Engineer: A lysine at the end of a helix sits at the center of this site, surrounded by aromatic side chains from both chains of an antibody Fv. The target is an IS110 family transposase from Methyloglobulus sp., possibly a single domain of it.

Target: MIMANKQLKNTIPEAKPTLFAGIDVDAEELILVIRKNGKPFDPQKFANTPADRARLARKLTKLPGIIVCLEATGVYHFDLALALHDAGVLLMVINPKASHNFAKVLMKNSKTDAVDADTLAEYAARMDFVAWTRPSDEKLALRSFA

Starting Fv: VH: QVQLVQSGAEVKKPGASVKVSCKASGYTFTYFSYSWVRQAPGQGLEWMGVIYSDGYTEYAQKLQGRVTMTTDTSTSTAYMELRSLRSDDTAVYYCARWGESGPAVWGQGTTVTVSS VL: DIQMTQSPSSLSASVGDRVTITCRASEDVSLFLSWYQQKPGKAPKLLIYAADDLQTGVPSRFSGSGSGTDFTLTISSLQPEDFATYYCQQADDGYTFGQGTKLEIK

Co-folded model of the target and the binder:
């Protein structure tokens, strides 16, 4: 079976979104925080490996309409962004300056992976959705030669 | 009109296998995951397993080793095969789609009767 | 596999009554919980997903609540068409169902 590329939607689902997630990404692990109607849930850990990125993406497809936010962290977020997008998850990727400034607005002084993930979930809940633009397969092949 | 249409009723003997099909129409087949659920006469719903859009499968622990779930994208069809049938496998077998709208799309069910 | 226990296993109620059905998970399933209605001879129908989100086309008298291990389905004013069997389903790890609750209208 050849998996068709899914383009991440640029629009908010017809019903008002109630589900938001942030994922804190580093080289070795992913921390997921889901928020529903303003309530954060306990963080969940995944490895930053192909198998666990796929497992995380599959888990998020079980929550219809969830909007997920990542921070652009150089190369570490990119494979997860691809996995989420290709699974059909609504995804935004924000730059570190936006993430940092938003954390200051929330008056968050603690810098743990769970707090960072929750900040991204709150960003998804409060800010307009701007879909991440997936690179073409051709561009991905060129990236691997860099 | 989004639909899942399942194959017809089957009568099998103990020890045989059955393969139930679930043909999708009205949407892009490859974007979704397909779950299989069965219901014995007078009993509740029992989850059997799921095949995700990336081809990964998860099976209920009780059925591990006896069940195989596959898809054929060229025909937009999901399949569930149950082997080494027993009389307590007599049930109605449902396929259901998971995706952006959740598991809101179900097939009509396929009756499988296992009797000597 | 995560075990889901529903209570009660059956009940009778009158039109207009408020009905509550509960579901307990053997492990924390966060908000990965759905409720289904099934009428005899029919496939199940999704009512609620993500613990408390109402599926499109489902009457507002249906509501869900809870998270973690304890969940509740409420029908605020029972109607004759609500006679059915109701199932919860967790989707956190696998997709296991509760044993069902048969609701009979007096």
């Amino acid at each position: 079976m050849i998996m068709a590329n899914k383009q991440l939607k640029n629009t908010i689902p017809e019903a008002k979104p109630t589900l938001f997630a942030g994922i804190d990404v580093d080289a070795e692990e992913l921390i997921l925080v889901i928020r529903k109607n303003g309530k954060p849930f306990d963080p969940q850990k995944f490895a930053n490996t192909p198998a666990d990125r796929a497992r995380l993406a599959r888990k998020l497809t079980k929550l219809p309409g969830i909007i997920v936010c990542l921070e652009a962290t150089g190369v570490y977020h990119f494979d997860l962004a691809l996995a989420l997008h290709d699974a059909g998850v609504l995804l935004m990727v924000i730059n570190p300056k936006a993430s940092h400034n938003f954390a200051k607005v929330l008056m968050k002084n603690s810098k743990t992976d769970a707090v960072d993930a929750d900040t991204l979930a709150e960003y998804a809940a409060r800010m307009d959705f701007v879909a991440w633009t997936r690179p073409s397969d051709e561009k991905l092949a060129l990236r691997s030669f860099a | 009109q989004v639909q899942l249409v399942q194959s017809g009723a089957e009568v099998k003997k103990p020890g045989a296998s059955v393969k139930v099909s679930c043909k999708a129409s009205g949407y892009t087949f490859t974007y979704f995951s397909y779950s299989w659920v069965r219901q014995a006469p007078g009993q509740g719903l029992e989850w059997m397993g799921v095949i995700y859009s990336d081809g990964y499968t998860e099976y209920a622990q009780k059925l591990q080793g006896r069940v195989t779930m596959t898809t054929d994208t060229s025909t937009s069809t999901a399949y569930m095969e149950l082997r080494s049938l027993r009389s307590d496998d007599t049930a109605v077998y449902y396929c259901a789609r998971w995706g952006e709208s959740g598991p809101a799309v179900w097939g009509q069910g396929t009756t499988v009767t296992v009797s000597s | 596999d995560i075990q889901m226990t529903q209570s009660p296993s059956s009940l009778s109620a009158s039109v207009g009554d408020r009905v509550t059905i509960t579901c307990r998970a053997s492990e924390d399933v966060s908000l990965f919980l759905s409720w289904y209605q099934q009428k005899p001879g029919k496939a199940p129908k999704l009512l609620i997903y993500a613990a408390d989100d109402l599926q499109t086309g489902v009457p507002s008298r249906f509501s869900g609540s809870g998270s973690g291990t304890d969940f509740t389905l409420t029908i605020s004013s029972l109607q004759p068409e609500d006679f059915a069997t109701y199932y919860c389903q967790q989707a956190d790890d696998g997709y296991t169902f509760g044993q069902g609750t048969k609701l009979e209208i007096k």

How do they meet?

Analyst: That lysine is target Lys62, with Lys36, Arg58 and Lys59 adding positive charge and Leu19, Leu63 and Pro64 offering nonpolar surface. Antibody residues are marked heavy or light, and all others are the target's. Numbering runs sequentially along each chain, without an antibody scheme. The structures are models, and every effect on binding is an estimate that no experiment has tested.

Engineer: What about heavy tyrosine 31 to tryptophan, heavy glycine 102 to aspartate and light phenylalanine 32 to tyrosine?

Analyst: Heavy Tyr31 touches Lys6, heavy Gly102 grazes Pro64, and light Phe32 meets Ile34, Lys59, Lys62 and Leu63. Predicted binding is stronger, making this the running best. The tryptophan spans Asn5, Leu8 and Lys9, its backbone hydrogen-bonding to Lys9. The aspartate stays peripheral and the tyrosine loses only Ile34. The broader ring may help, but no substitution is isolated.

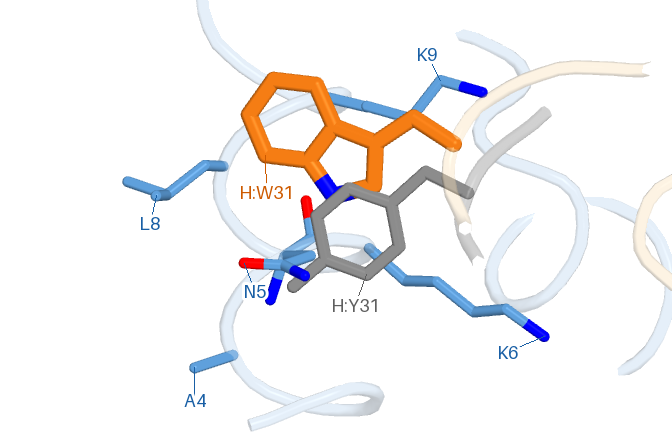
Heavy tyrosine 31 to tryptophan near Asn5, Leu8 and Lys9, with the old side chain gray, the new orange and target residues blue. Only one of the repeated predictions is pictured each time, with dashes for its possible hydrogen bonds; the text counts only contacts that most of the models share.

Engineer: And heavy glutamate 100 to alanine?

Analyst: The glutamate now only skims Lys9, Thr61 and the loop around Pro64. Computed binding goes up, and alanine carries forward. It contacts Thr61 and Val89 and forms backbone-to-backbone hydrogen bonds with Thr61 and Gly65. Shedding a poorly paired charge probably lets the loop settle closer.

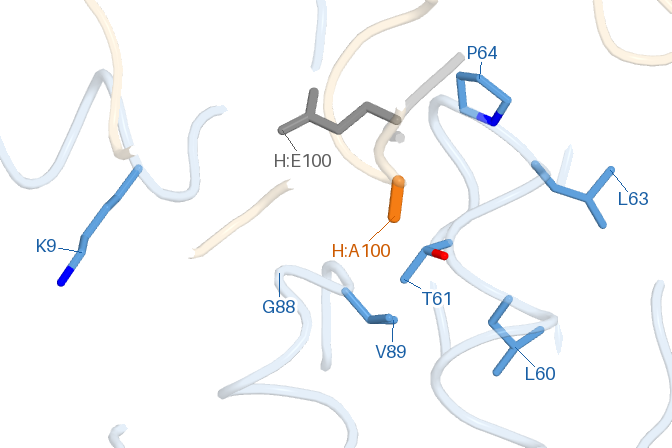
Heavy glutamate 100 to alanine near Thr61 and Val89.

Engineer: Light tyrosine 49 to methionine, aspartate 92 to glutamine and tyrosine 95 to glutamine?

Analyst: Light Tyr49 rests on Pro64, light Asp92 pairs with Lys59, and light Tyr95 flanks Lys62. This variant is expected to be a weaker binder. Methionine still reaches Pro64, but the salt bridge and the ring against Lys62 disappear, either plausibly costly.

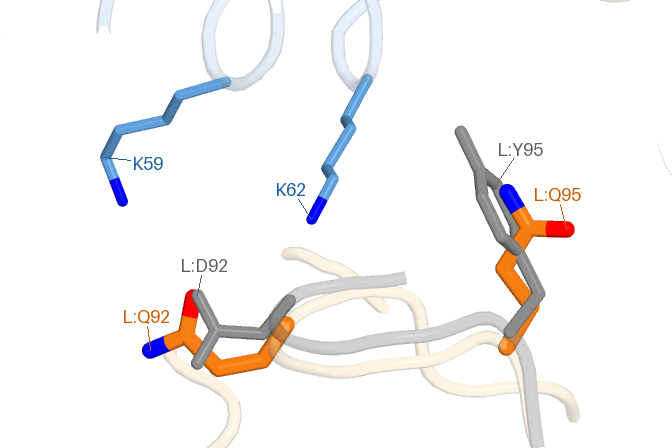
Light aspartate 92 and tyrosine 95, each to glutamine, near Lys59 and Lys62.

Engineer: Heavy alanine 100 to glutamate, with light tyrosine 32 to phenylalanine and aspartate 93 to serine?

Analyst: The alanine holds Thr61, Gly65 and Val89, the tyrosine meets Lys59, Lys62 and Leu63, and the aspartate brushes Lys62. Computed binding goes down. Phenylalanine regains Ile34 and serine stays marginal, but glutamate loses the backbone bonds, the likeliest cause.

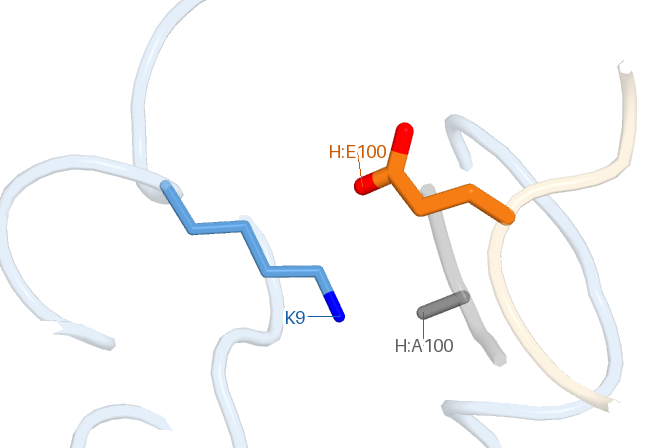
Heavy alanine 100 to glutamate near Lys9, with the old binder overlaid on the new pose.

Engineer: What of heavy threonine 28 to aspartate and threonine 30 to asparagine, plus light alanine 50 to tyrosine?

Analyst: The threonines hardly engage, while the alanine's backbone bonds to Lys36. Predicted binding is much weaker. Both new heavy residues graze Ala4. The tyrosine lodges among Leu19, Lys36, Leu63 and Pro64, yet heavy Ala100 loses Thr61, suggesting that bulk here disturbs the fit elsewhere.

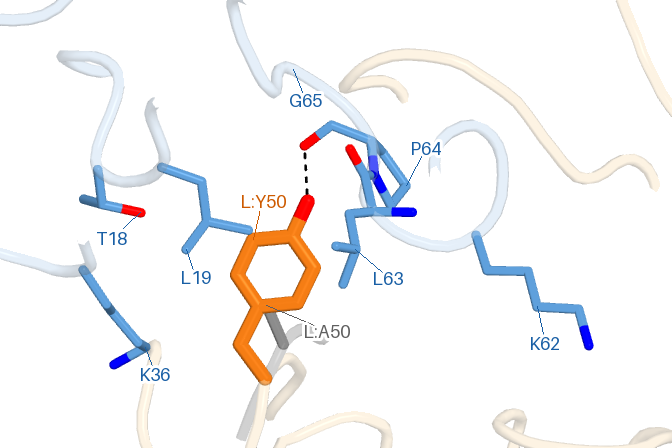
Light alanine 50 to tyrosine among Leu19, Lys36, Leu63 and Pro64.

Engineer: Heavy tyrosine 56 to tryptophan, glycine 99 to arginine and aspartate 102 to asparagine?

Analyst: The tyrosine lies against Arg58, and the others skim Pro64. The variant is less likely to bind, by the model. Tryptophan keeps Arg58, asparagine has no steady partner, and arginine reaches Lys9 and Gly88. It may displace neighbors, since heavy Trp31 loses Gly88 and heavy Ala100 loses Val89.

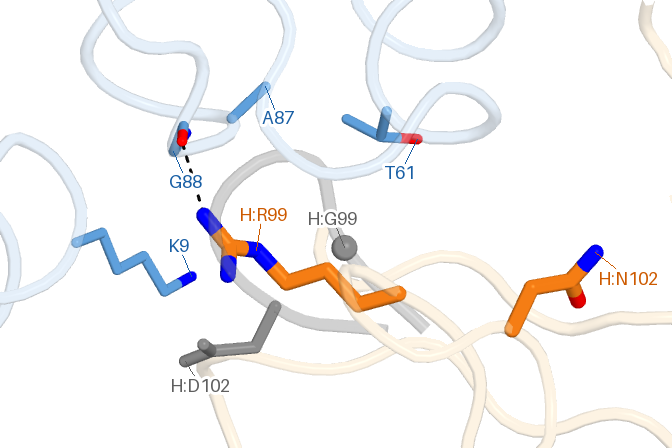
Heavy glycine 99 to arginine and aspartate 102 to asparagine near Lys9 and Gly88.

Engineer: Heavy tryptophan 31 to serine and aspartate 54 to glutamine, with light tyrosine 32 to aspartate?

Analyst: These respectively touch Gly88, pair with Arg58, and cover Lys59, Lys62 and Leu63. Computed binding goes down sharply. No reliable pose emerges, so the new contacts are unknown, though removing aromatic surface and a salt bridge together could explain it.

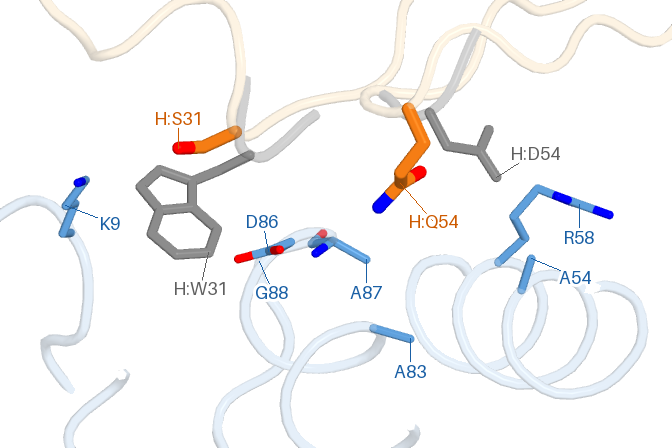
Heavy tryptophan 31 to serine and aspartate 54 to glutamine near Gly88 and Arg58, overlaid on the earlier pose.

Engineer: How about heavy threonine 30 to glutamine, with light aspartate 52 to valine and tyrosine 95 to isoleucine?

Analyst: The threonine grazes Asp86, the aspartate pairs with Lys36, and the tyrosine borders Lys62. Predicted binding is weaker. Valine touches Lys36 without balancing its charge, and the others make no lasting contact. Both lysines probably lose useful partners.

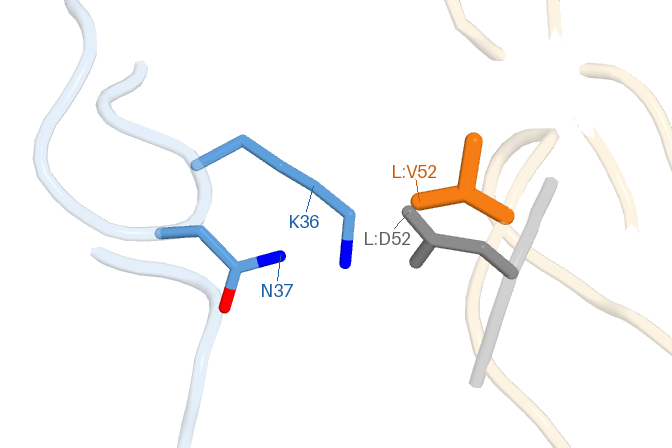
Light aspartate 52 to valine beside Lys36 and Asn37.

Engineer: Light alanine 91 to serine alone?

Analyst: The alanine's backbone bonds to Lys62. Computed binding is essentially unchanged, and the running best stands. Serine keeps that bond, which needs no particular side chain.

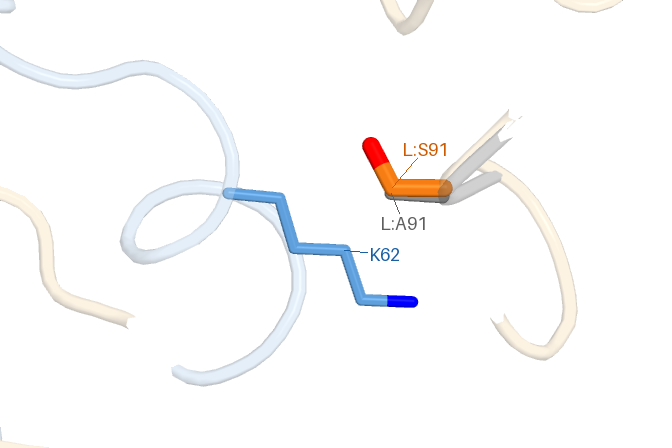
Light alanine 91 to serine beside Lys62.

Engineer: Heavy alanine 100 to asparagine, with light alanine 50 to asparagine and aspartate 53 to histidine?

Analyst: Heavy Ala100 bonds to Thr61 and Gly65, light Ala50 to Lys36, and light Asp53 to Thr18 and Lys36. A weaker binder is expected. Both asparagines find new hydrogen bonds to target backbone, but the Thr61 bond goes, and histidine gives up the Thr18 bond and Lys36 salt bridge. Those losses may outweigh the gains.

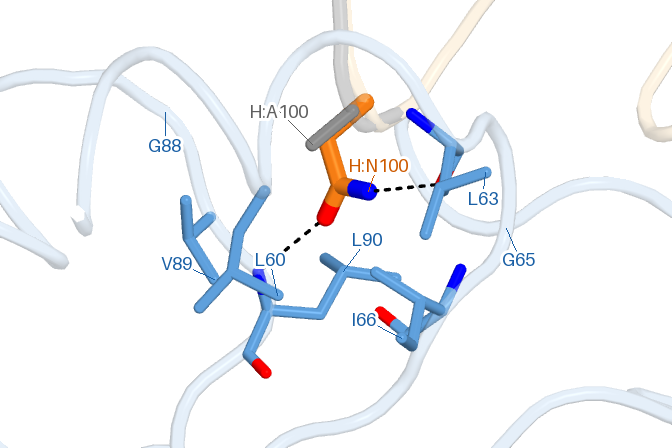
Heavy alanine 100 to asparagine near Leu63, Gly65 and Leu90.

Engineer: Heavy threonine 28 to arginine and tyrosine 56 to aspartate, plus light tyrosine 49 to methionine?

Analyst: The threonine is unengaged, and the tyrosines cover Arg58 and Pro64 respectively. By the model, binding is far less likely. Arginine finds no partner, methionine keeps Pro64, and aspartate forms a salt bridge with Arg58, while heavy Tyr52 loses Lys62. Charge pairing may be a poor replacement for the ring.

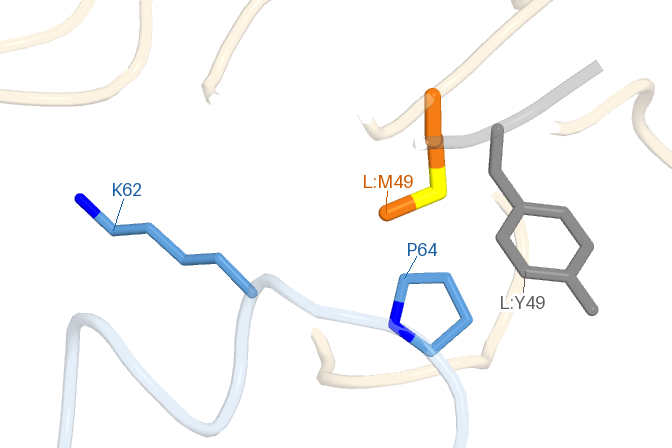
Light tyrosine 49 to methionine near Lys62 and Pro64.

Engineer: What does heavy tyrosine 52 to phenylalanine do?

Analyst: The tyrosine contacts Arg58 and Lys62, hydrogen-bonding to the latter. Predicted binding holds about level, so tyrosine stays. Phenylalanine keeps both contacts without the bond, suggesting the hydroxyl is dispensable.

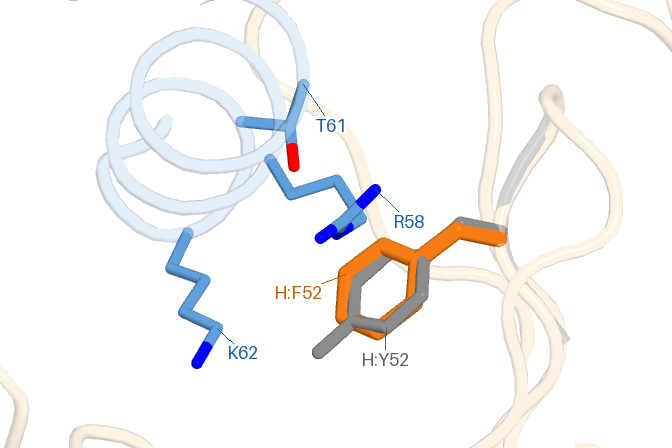
Heavy tyrosine 52 to phenylalanine near Arg58 and Lys62.

Engineer: And heavy tyrosine 56 to glutamine?

Analyst: That ring lies along Arg58. Without it, predicted binding is much weaker. The pose shifts, glutamine bonds to the Gly38 backbone, and light Asp92 loses its bond to Lys62. Aromatic faces suit arginine's flat, charged group, and this pairing probably helps orient the antibody.

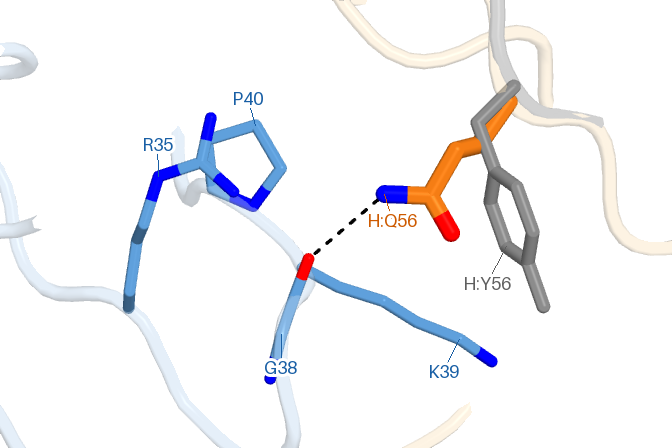
Heavy tyrosine 56 to glutamine near Gly38, with the old binder overlaid on the new pose.

Engineer: Heavy tryptophan 31 to arginine, alanine 100 to methionine and serine 101 to glutamine?

Analyst: The tryptophan touches Gly88, the serine skims it, and the alanine holds Thr61, Gly65 and Val89. Computed binding scarcely moves, and none carries forward. Arginine bonds to the His85 backbone, glutamine reaches Thr11 and Pro13, and methionine meets Thr61 and Pro64 while keeping the Gly65 bond. A longer nonpolar residue seems tolerable there, though its companions may compensate.

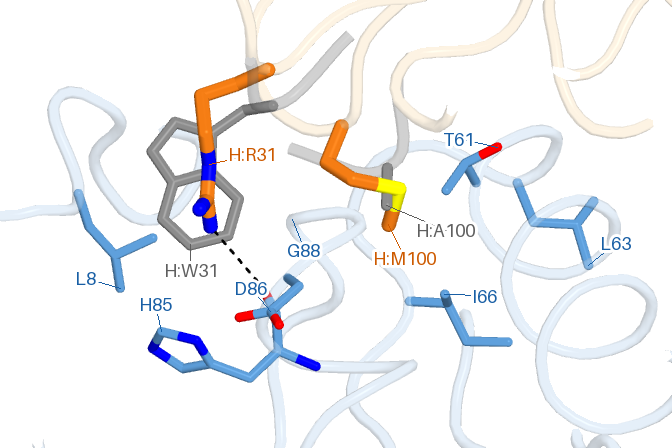
Heavy alanine 100 to methionine and tryptophan 31 to arginine near Thr61 and His85.

Engineer: Light alanine 50 to tryptophan?

Analyst: The alanine bonds to Lys36 through its backbone. This variant is expected to be a much weaker binder. Tryptophan keeps the bond and adds Leu19 and Leu63, so the contacts don't explain it. Crowding is plausible, as with tyrosine here.

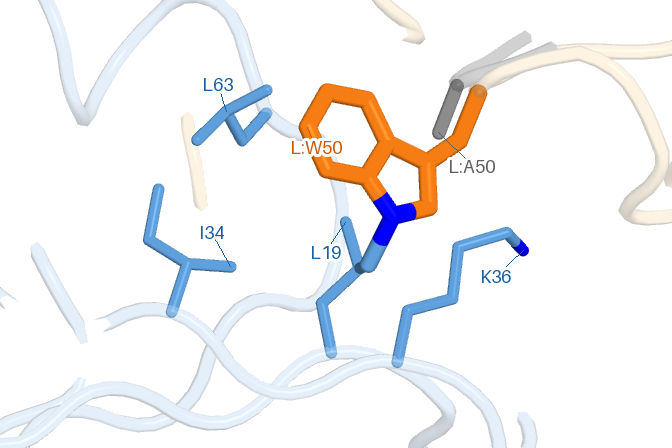
Light alanine 50 to tryptophan among Leu19, Lys36 and Leu63.

Engineer: Heavy glycine 99 to phenylalanine and proline 103 to leucine, with light aspartate 53 to glutamate?

Analyst: The glycine skims Thr61 and Pro64, the proline rests on Pro64, and the aspartate holds Thr18 and Lys36. Computed binding goes down steeply. Leucine and glutamate keep those partners and phenylalanine reaches Lys9, but heavy Ala100 loses Thr61. As with arginine, bulk replacing this glycine may unseat the loop.

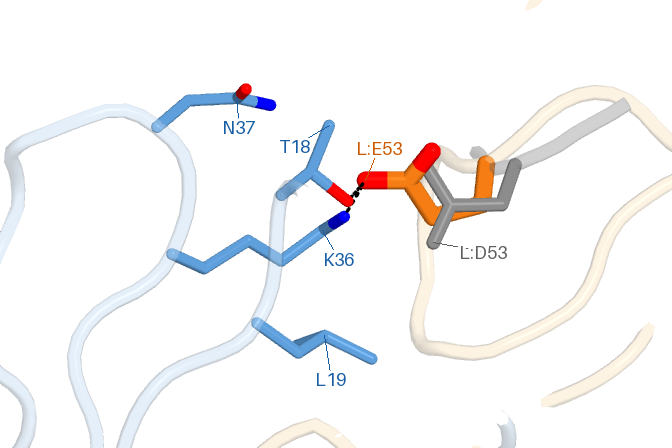
Light aspartate 53 to glutamate near Thr18 and Lys36.

Engineer: Heavy serine 101 to arginine and proline 103 to glycine, with light alanine 91 to serine?

Analyst: The serine grazes Gly88, the proline meets Pro64, and the alanine bonds to Lys62. Predicted binding is stronger, giving a new running best. Arginine lies along Gly88 and Leu90 and bonds to the Gly88 backbone, while glycine eases off Pro64. Light Ser91 keeps its bond and is neutral alone, so the heavy substitutions probably matter, though their shares are unresolved.

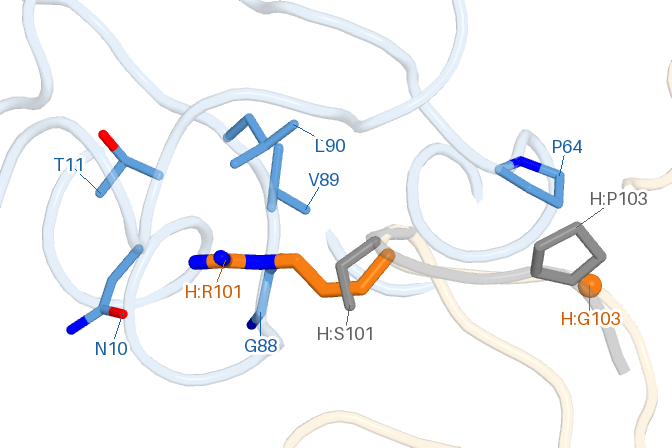
Heavy serine 101 to arginine and proline 103 to glycine near Pro64, Gly88 and Leu90.

Engineer: Which design is best overall?

Analyst: That one, with predicted binding far stronger than at the start and a confidently modeled interface. It carries heavy Trp31, Ala100, Arg101, Asp102 and Gly103, and light Tyr32 and Ser91.

Its sequence: VH: QVQLVQSGAEVKKPGASVKVSCKASGYTFTWFSYSWVRQAPGQGLEWMGVIYSDGYTEYAQKLQGRVTMTTDTSTSTAYMELRSLRSDDTAVYYCARWGARDGAVWGQGTTVTVSS VL: DIQMTQSPSSLSASVGDRVTITCRASEDVSLYLSWYQQKPGKAPKLLIYAADDLQTGVPSRFSGSGSGTDFTLTISSLQPEDFATYYCQQSDDGYTFGQGTKLEIK

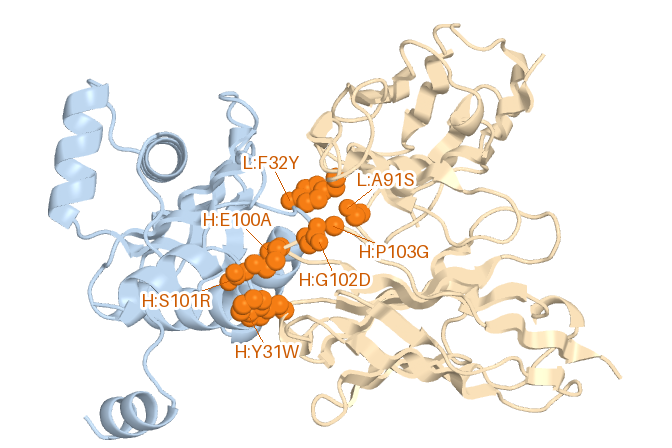
The final complex, target pale blue and binder pale orange, with side chains that differ from the start as orange spheres.

Engineer: What does this target want from a binder?

Analyst: The predictions favor aromatic rings against its basic side chains, most clearly heavy Tyr56 on Arg58, with heavy Tyr52 and Trp98 and light Tyr32 and Tyr95 around Lys62. They also favor keeping the acidic partners, though that evidence comes from combined substitutions: heavy Asp54 for Arg58, light Asp52 and Asp53 for Lys36, and light Asp92 for Lys59.

Heavy position 100 suits a nonpolar residue such as alanine that lets the backbones meet, and heavy Arg101 extends the contact to Gly88 and Leu90. The predictions argue against glutamate at heavy 100, losing the ring at heavy 56, and bulk at light 50 or probably heavy 99, even when the larger residue touches more of the target.